# A nanobody against an Enterobacter response regulator: design review

The surface this nanobody covers is a mixed one: a helix offering a broad tyrosine, with a glutamate, an alanine and a cysteine on the same stretch, and loops nearby that add an arginine and a second tyrosine. It belongs to a response regulator transcription factor from Enterobacter, and the sequence used may be one domain of the protein. All the structures and binding effects described here are a prediction model's reasonable guesses; none was measured.

Target sequence: MFTFTVCSRVVHPTLLNGFISSLKAFREQNPDWKYELTRHDNAHLTLLDFTAYDTLTDISAAEYESLCRPGEGTALVMLSACQEKLAHQLMRSYRCSLLCVDERLLELRELIKYSMKKQRYISAHFLRLQEQENNITDGMIFTDAEKKVLIGLKSGKTGIELSREMFRSQKTISTHKRKIMFKLGVKNDLQLRKAIQKLQPPL

Starting nanobody sequence: QVQLVESGGGLVQAGGSLRLSCAASGSILSLYPTGWYRQAPGKQRELVAAIIGENESVYADSVKGRFTLSRDNAKNTVYLQMNSLKPEDTAVYYCNVFSDDDYWGQGTQVTVSS

Predicted complex (target, then binder):
Amino acid sequence: MFTFTVCSRVVHPTLLNGFISSLKAFREQNPDWKYELTRHDNAHLTLLDFTAYDTLTDISAAEYESLCRPGEGTALVMLSACQEKLAHQLMRSYRCSLLCVDERLLELRELIKYSMKKQRYISAHFLRLQEQENNITDGMIFTDAEKKVLIGLKSGKTGIELSREMFRSQKTISTHKRKIMFKLGVKNDLQLRKAIQKLQPPL
Amino acid sequence: QVQLVESGGGLVQAGGSLRLSCAASGSILSLYPTGWYRQAPGKQRELVAAIIGENESVYADSVKGRFTLSRDNAKNTVYLQMNSLKPEDTAVYYCNVFSDDDYWGQGTQVTVSS
Repeated sequence: MFTFTVCSRVVHPTLLNGFISSLKAFREQNPDWKYELTRHDNAHLTLLDFTAYDTLTDISAAEYESLCRPGEGTALVMLSACQEKLAHQLMRSYRCSLLCVDERLLELRELIKYSMKKQRYISAHFLRLQEQENNITDGMIFTDAEKKVLIGLKSGKTGIELSREMFRSQKTISTHKRKIMFKLGVKNDLQLRKAIQKLQPPL
Repeated sequence: QVQLVESGGGLVQAGGSLRLSCAASGSILSLYPTGWYRQAPGKQRELVAAIIGENESVYADSVKGRFTLSRDNAKNTVYLQMNSLKPEDTAVYYCNVFSDDDYWGQGTQVTVSS
């Protein structure tokens, strides 16, 4: 990795300049690290400014493509703290990163790290909203995807059947299953099936 | 995996209308963002319109006001109503579902004569 590349679709100069200033400060503290602004969609990070938007219908066709297919990197959507509904919609249906522009950029190192891995970064403000949406019980917090897998497993469905019904790869289903097993404290399928039968119905 | 099947393409005069359908087995179209793309000869595939939330849709500027998306969850089908067709709308139209992997149909030809 020689240079961190950023493609900006942000038209508001103040937001873009603020983000660039954070990159410059990070470079000064990391002399061997470089960054480059590019106009190509093949960047590690593609910036999108949704701070003026109320709903998903405000998104342009080009912005939708950047959300879905940001090339070799990730899309980073800038939101203000008050846009909690839009943040929920993006977190639920898309794989984009979310930056709360009202927060400080203390997490820029993590943003860069996640973007280089094509992994999702979510600002602490919006991450807290995601956790509020889940049922939190003493270490047994299941995501929406994990809940769907749990329901299917409880009804006796196979990983192949779940892959077909959820329209996800078998690898994705297996990843959710392993996370469920970790949270339930079980090590094999027999233990998993026993633990699932103890979970409170109904569906 | 589920296959996507487009239908409804054909030849139409400028100013005319067509309705494209994308059918799938199962509930895939109601679970994930679903859209229509098109590719004219010698051009890159481009987004035409997509259902991006429960009742939210996005349209390319070139088709706004002329094309309308709709979805029938009972039939597992997404429709693209294309009105006021122009020769520039001539392309192969593809259905897409955005999930872990992109799912694409085989395409349906739309030809608009002047």

Residues are numbered sequentially along each chain, not by an antibody scheme.

In the starting model, three parts of the nanobody met the target. From the first CDR loop, Pro33 lay against target Tyr64 and Tyr94. The second supplied Ala50 and Ile52, both against Tyr64, with Ile52 also touching Leu56 and its backbone hydrogen-bonding to Tyr94; Glu56 hydrogen-bonded to Gln89. In the third, Phe98 sat on Cys68, while Asn96 hydrogen-bonded to Arg69 and Asp102 formed a salt bridge with it. The framework helped too: Tyr37 hydrogen-bonded to Glu65 and Arg69, and Leu47 packed on Ala61, Tyr64 and Glu65.

Each step below made its swaps on the running best, the most favored design up to that point.

## Step 1: isoleucine 52 to valine

The first swap was isoleucine 52 to valine, in the second CDR loop. It gave a better predicted binder and became the running best. Val52 kept everything Ile52 had: packing on target Leu56 and Tyr64, and the backbone hydrogen bond to Tyr94. Nearby, the binder's Val58 let go of Ser60, Ala61 and Tyr64 and settled on Thr57. Those contacts do not account for a gain; perhaps the slightly smaller side chain simply fit this apolar spot with less crowding.

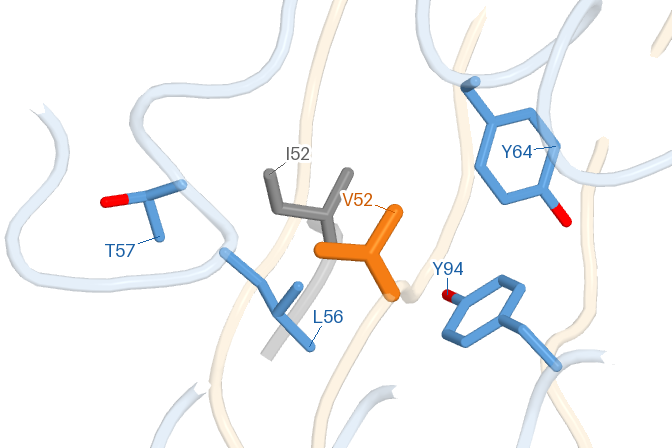
Close-up of isoleucine 52 to valine, with the old side chain in gray, the new one in orange and target residues Leu56, Thr57, Tyr64 and Tyr94 in blue. In every panel, a dashed line is a polar contact in that particular model; the text goes by what most predictions agree on, which may be fewer bonds.

## Step 2: valine 52 to leucine

The same position was changed again, valine 52 to leucine. The calculation strongly disfavored it, and Val52 stayed. No reliable placement came out for the leucine, so its contacts cannot be compared with the old ones on Leu56, Tyr64 and Tyr94. Bulk alone is a poor explanation, because leucine is no larger than the isoleucine that had worked here at the start. The different shape of its side chain may matter more.

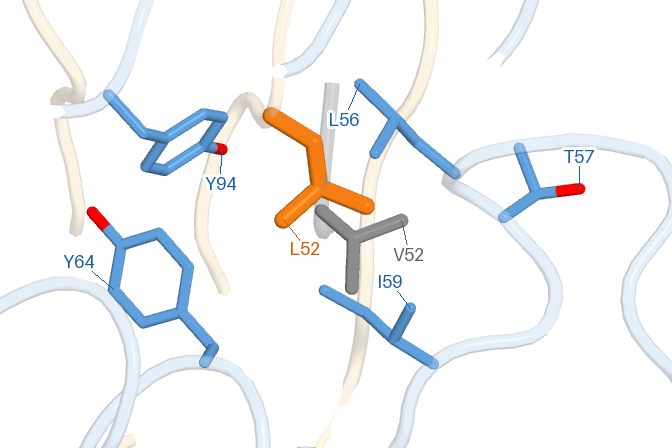
Close-up of valine 52 to leucine, with target residues Leu56, Thr57, Ile59, Tyr64 and Tyr94.

## Step 3: isoleucine 51 to asparagine

Next door, isoleucine 51 was swapped to asparagine. The predicted effect was neutral, and the swap was not carried forward. Neither side chain had a lasting contact with the target, which probably explains why trading an apolar group for a polar one made so little difference.

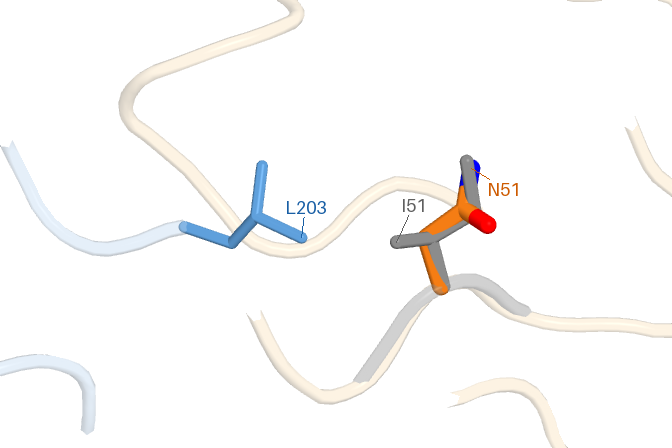
Close-up of isoleucine 51 to asparagine, with the old binder laid onto the new pose and target residue Leu203 drawn.

## Step 4: isoleucine 28 to tryptophan, with glycine 35 to alanine

Two swaps in the first CDR loop were made together: isoleucine 28 to tryptophan and glycine 35 to alanine. The pair came out ahead in the prediction and became the running best. Ile28 and Gly35 had both lacked steady contacts. Afterward Trp28 packed on target Leu199, and Ala35 touched Tyr64. The whole binder also shifted on the surface. Added apolar contact is a plausible reason for the gain, but this step cannot say which swap earned it.

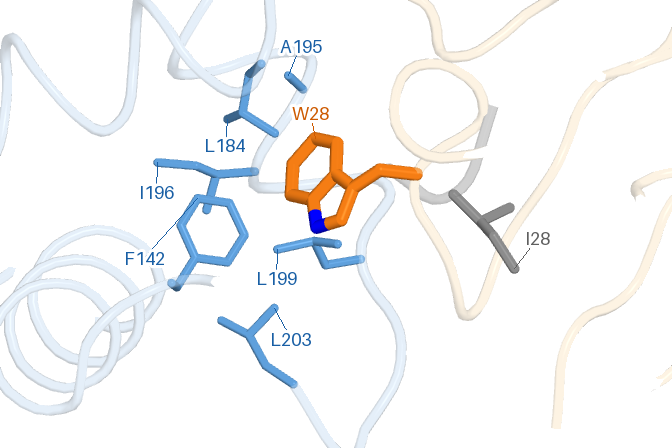
Close-up of isoleucine 28 to tryptophan, with the old binder laid onto the new pose and target residues Phe142, Leu184, Ala195, Ile196, Leu199 and Leu203 drawn.

## Step 5: tryptophan 28 to leucine, with serine 30 to histidine

Tryptophan 28 was then swapped to leucine, together with serine 30 to histidine. The calculation saw no real difference, and the running best stood. Leu28 lost the contact with target Leu199, and His30 made no steady contact where Ser30 had only grazed Met140. The pose moved again, and Val58 picked up Ile59. Losing the tryptophan's contact without a clear penalty suggests that it contributed modestly, although the histidine, or the new contact at Ile59, could have masked a cost.

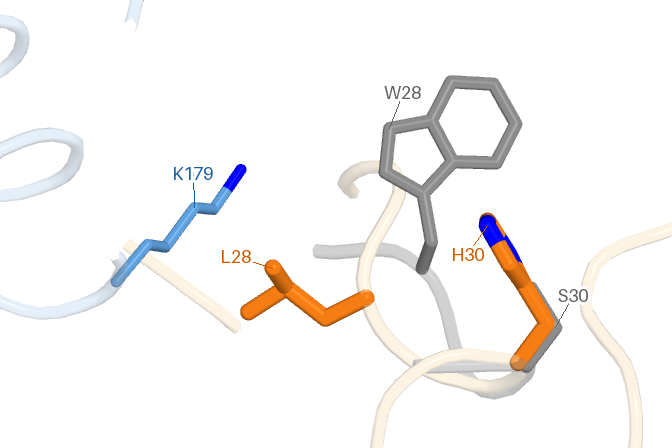
Close-up of tryptophan 28 to leucine and serine 30 to histidine, with the old binder laid onto the new pose and target residue Lys179 drawn.

## Step 6: proline 33 to methionine

In the same loop, proline 33 was swapped to methionine. It was a poorer predicted binder, so the proline stayed. In the running best, Pro33 packed on target Ser93 and Tyr94, and Met33 touched the same two residues. The pose shifted, however, and the binder's Phe98 came away from Tyr94. The longer, bulkier methionine may have disturbed its surroundings, since its own contacts show no loss.

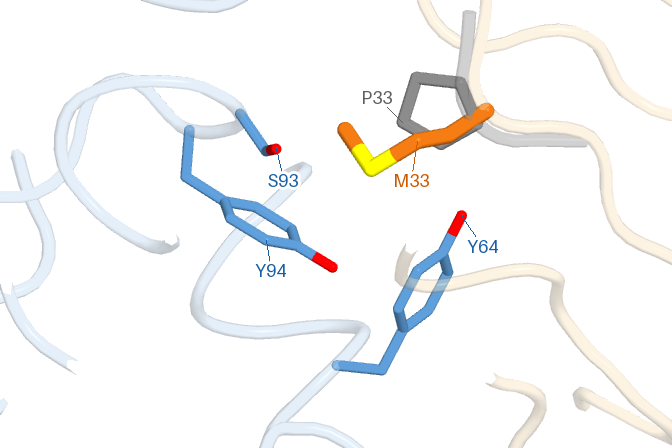
Close-up of proline 33 to methionine, with the old binder laid onto the new pose and target residues Tyr64, Ser93 and Tyr94 drawn.

## Step 7: alanine 50 to tryptophan

Alanine 50, at the edge of the second CDR loop, was swapped to tryptophan. The swap was predicted to be harmful and was dropped. Ala50 had rested on target Tyr64 alone; Trp50 reached Ser60, Ala61 and Tyr64. Its neighbors paid for that reach. Val52 lost Tyr64 and its backbone hydrogen bond to Tyr94, gaining only Thr57, and Glu56 lost its hydrogen bond to Gln89. The likeliest reading is that so large a side chain pushed the loop out of a better arrangement.

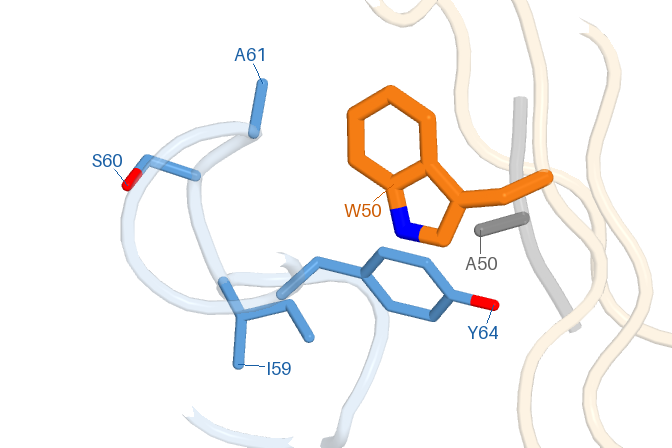
Close-up of alanine 50 to tryptophan, with target residues Ile59, Ser60, Ala61 and Tyr64.

## Step 8: leucine 31 to asparagine

Leucine 31, in the first CDR loop, was swapped to asparagine. It was predicted to be harmless but no improvement, and was not kept. Leu31 had made only marginal contact with target Met140, whereas the backbone of Asn31 hydrogen-bonded to Ser93. The pose shifted, and Val52 gained Ile59. Why these additions brought no benefit is not clear from the contacts.

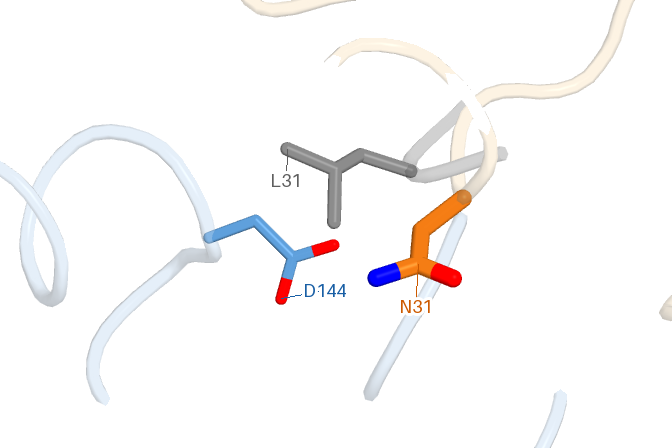
Close-up of leucine 31 to asparagine, with the old binder laid onto the new pose and target residue Asp144 drawn.

## Step 9: leucine 31 to isoleucine, with alanine 35 to leucine

Here leucine 31 to isoleucine was paired with alanine 35 to leucine. The pair fell far behind in the prediction, and the running best was unchanged. Ile31 had no steady contact, while Leu35 still packed on target Tyr64, as Ala35 had. The pose shifted, and the backbone of Val52 gained a hydrogen bond to Gln89. Crowding from the much larger side chain at position 35 is a reasonable suspicion, but the two swaps were never separated.

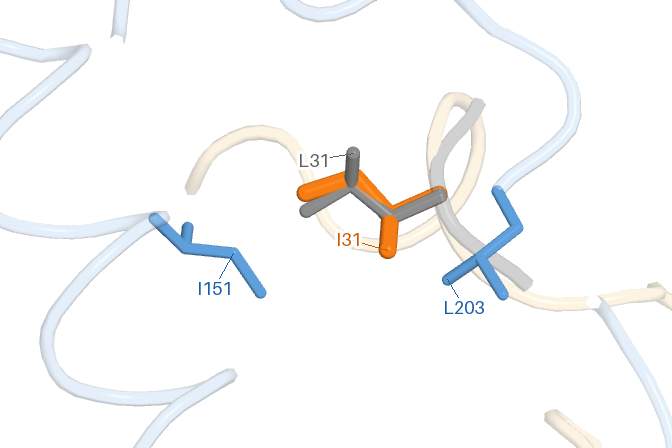
Close-up of leucine 31 to isoleucine, with the old binder laid onto the new pose and target residues Ile151 and Leu203 drawn.

## Step 10: asparagine 96 to serine

In the third CDR loop, asparagine 96 was swapped to serine. It came out behind in the prediction, and Asn96 remained. Both side chains were modelled with a hydrogen bond to target Arg69, so the listed contacts do not explain the loss. Serine is smaller, and may simply have filled the space beside the arginine less well as the pose shifted.

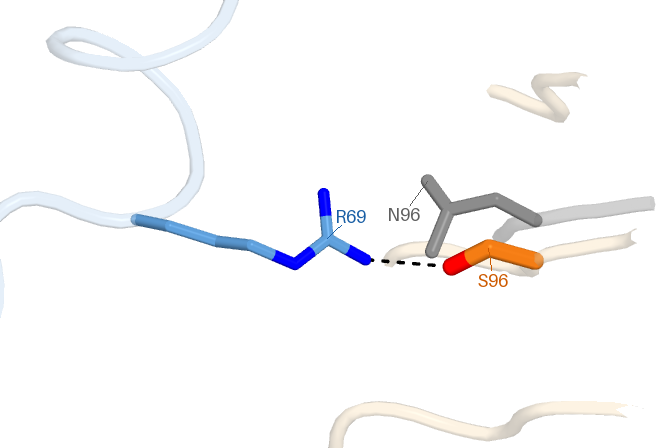
Close-up of asparagine 96 to serine, with target residue Arg69.

## Step 11: phenylalanine 98 to valine

Also in the third loop, phenylalanine 98 was swapped to valine. The calculation favored it, and it joined the running best. Phe98 had packed on target Cys68, Tyr94 and Arg95; Val98 kept only Cys68, and the pose shifted. Fewer contacts with a better prediction suggests that the large aromatic ring was not needed here, and that a compact apolar group suited the spot beside Cys68.

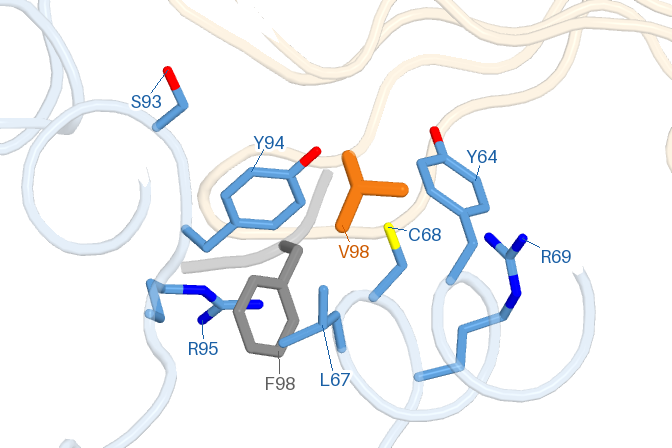
Close-up of phenylalanine 98 to valine, with target residues Tyr64, Leu67, Cys68, Arg69, Ser93, Tyr94 and Arg95.

## Step 12: leucine 31 to valine, with proline 33 to valine

Two first-loop residues were changed together, leucine 31 to valine and proline 33 to valine. The predicted effect was strongly negative, and neither was kept. Leu31 had lightly touched target Arg92, Ser93 and Met140, and Val31 held nothing steadily. Val33 packed on Tyr64, Ser93 and Tyr94 exactly as Pro33 had. The pose shifted, but the contacts do not explain so large a drop, nor do they divide the blame.

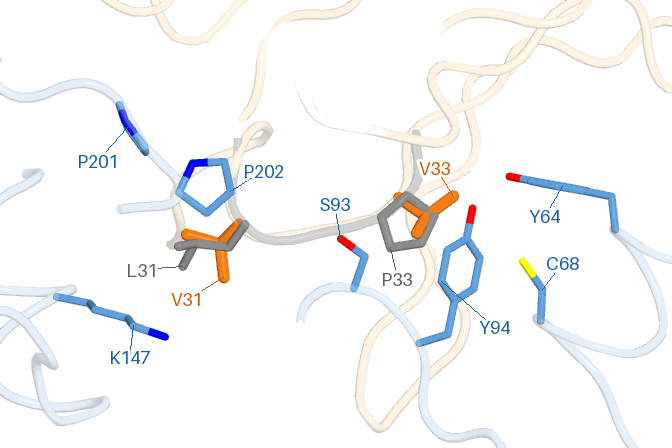
Close-up of leucine 31 to valine and proline 33 to valine, with the old binder laid onto the new pose and target residues Tyr64, Cys68, Ser93, Tyr94, Lys147, Pro201 and Pro202 drawn.

## Step 13: tryptophan 28 to isoleucine, with serine 57 to alanine

Tryptophan 28 was returned to isoleucine, alongside serine 57 to alanine. The prediction barely moved, and the running best was retained. By now Trp28 lay on target Leu184 and Ala195, contacts that Ile28 gave up. At position 57, both side chains only skimmed Thr57. As with leucine earlier, losing the tryptophan's packing carried no visible cost, though again a second swap was present.

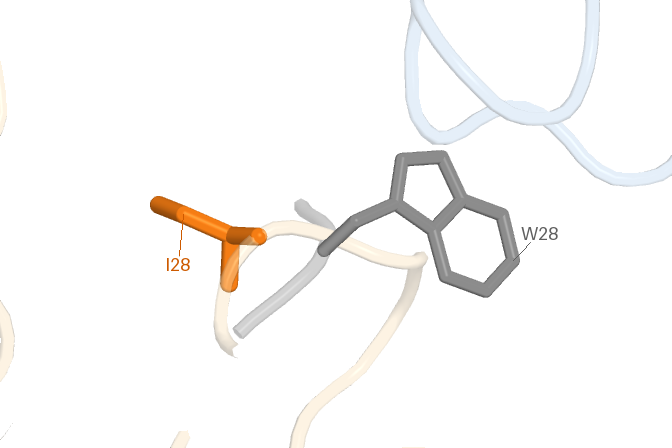
Close-up of tryptophan 28 to isoleucine, with the old binder laid onto the new pose and no target residue close enough to be drawn.

## Step 14: asparagine 96 to glutamate

Asparagine 96 was swapped to glutamate. It was a far poorer predicted binder, and the asparagine stayed. Opposite charges did meet: Glu96 formed a salt bridge with target Arg69 in place of the asparagine's hydrogen bond. But the binder's Asp102 lost its own salt bridge to that arginine as the pose shifted. Two acids competing for one arginine probably gained nothing over an asparagine and an aspartate sharing it.

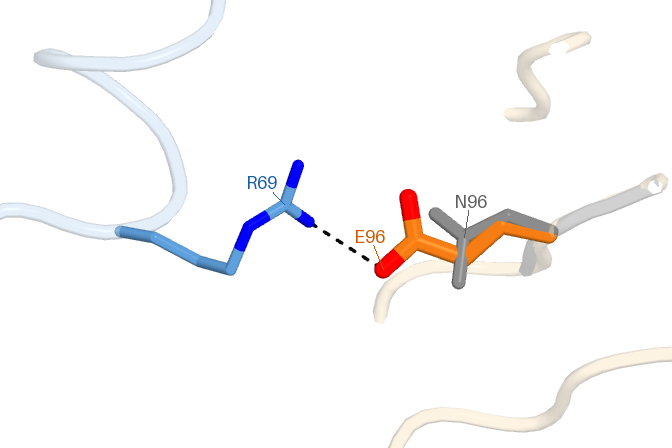
Close-up of asparagine 96 to glutamate, with the old binder laid onto the new pose and target residue Arg69 drawn.

## Step 15: proline 33 to threonine

Proline 33 was swapped to threonine. The calculation disfavored it heavily, and Pro33 was kept. Thr33 still packed on target Tyr64 and Tyr94 but lost Ser93. The pose shifted, and Asp100 gained a salt bridge with Arg95 that did not rescue the prediction. Threonine's added polarity may suit the two tyrosines less well, but it cannot be the whole story, because apolar methionine also fell behind here.

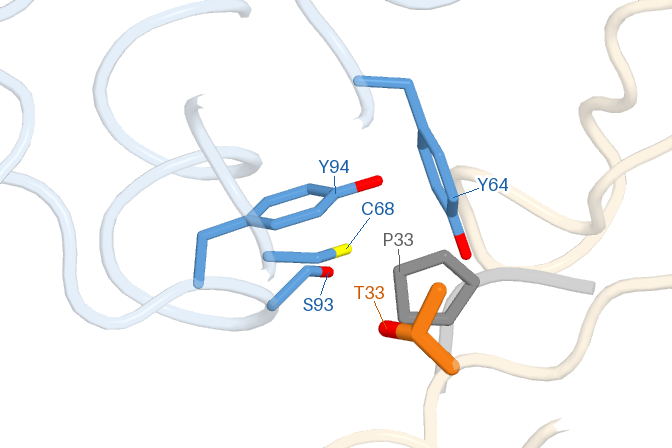
Close-up of proline 33 to threonine, with target residues Tyr64, Cys68, Ser93 and Tyr94.

## The final design

The overall best was the design reached with phenylalanine 98 to valine. It differed from the start by Trp28, Ala35, Val52 and Val98, and was predicted to be a far better binder than the starting nanobody, with moderate confidence in the modelled interface.

Final nanobody sequence: QVQLVESGGGLVQAGGSLRLSCAASGSWLSLYPTAWYRQAPGKQRELVAAIVGENESVYADSVKGRFTLSRDNAKNTVYLQMNSLKPEDTAVYYCNVVSDDDYWGQGTQVTVSS

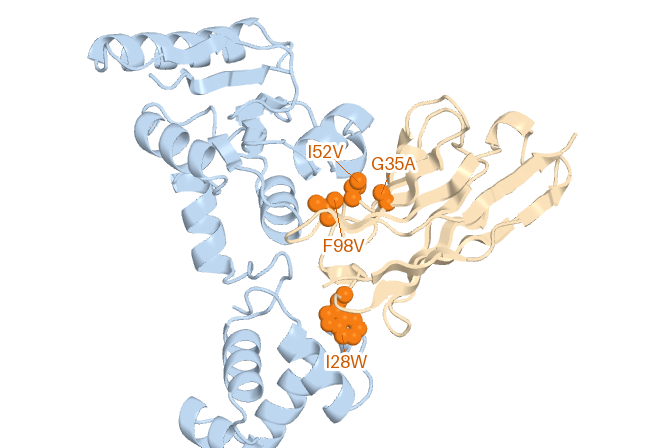
The whole final complex, with the target in pale blue, the binder in pale orange and the side chains that differ from the start shown as orange spheres.

## What this target wants from a binder

The predictions favor a compact, mostly apolar center around target Tyr64, ringed by polar contacts. Position 52 did best with valine, accepted isoleucine less well and did not tolerate leucine. Position 50 should stay small: alanine fit, and tryptophan disrupted its neighbors. Alanine also looks suitable at 35, though it arrived alongside another swap, and the case against leucine there is equally entangled.

Position 33 favored proline. Methionine and threonine each lost on their own, and valine lost in a pair, even where contacts with Tyr94 survived. At 98, beside Cys68, a small apolar valine was preferred to phenylalanine.

Around Arg69, the predictions favor asparagine at 96 working with Asp102. Serine was weaker there and glutamate much weaker, so adding another acid is best avoided. Tyr37, reaching Glu65 and Arg69, and Glu56, reaching Gln89, look useful in the model, but neither was ever varied.

Elsewhere there is more freedom. Position 51 accepted asparagine, and 31 did too, although isoleucine and valine at 31 appeared only in pairs that did badly. Tryptophan 28 belongs to the best design, yet its own value remains unproven. The broader lesson is that more contact did not reliably mean a better prediction: here, fit with the neighboring side chains seemed to count for more than reach.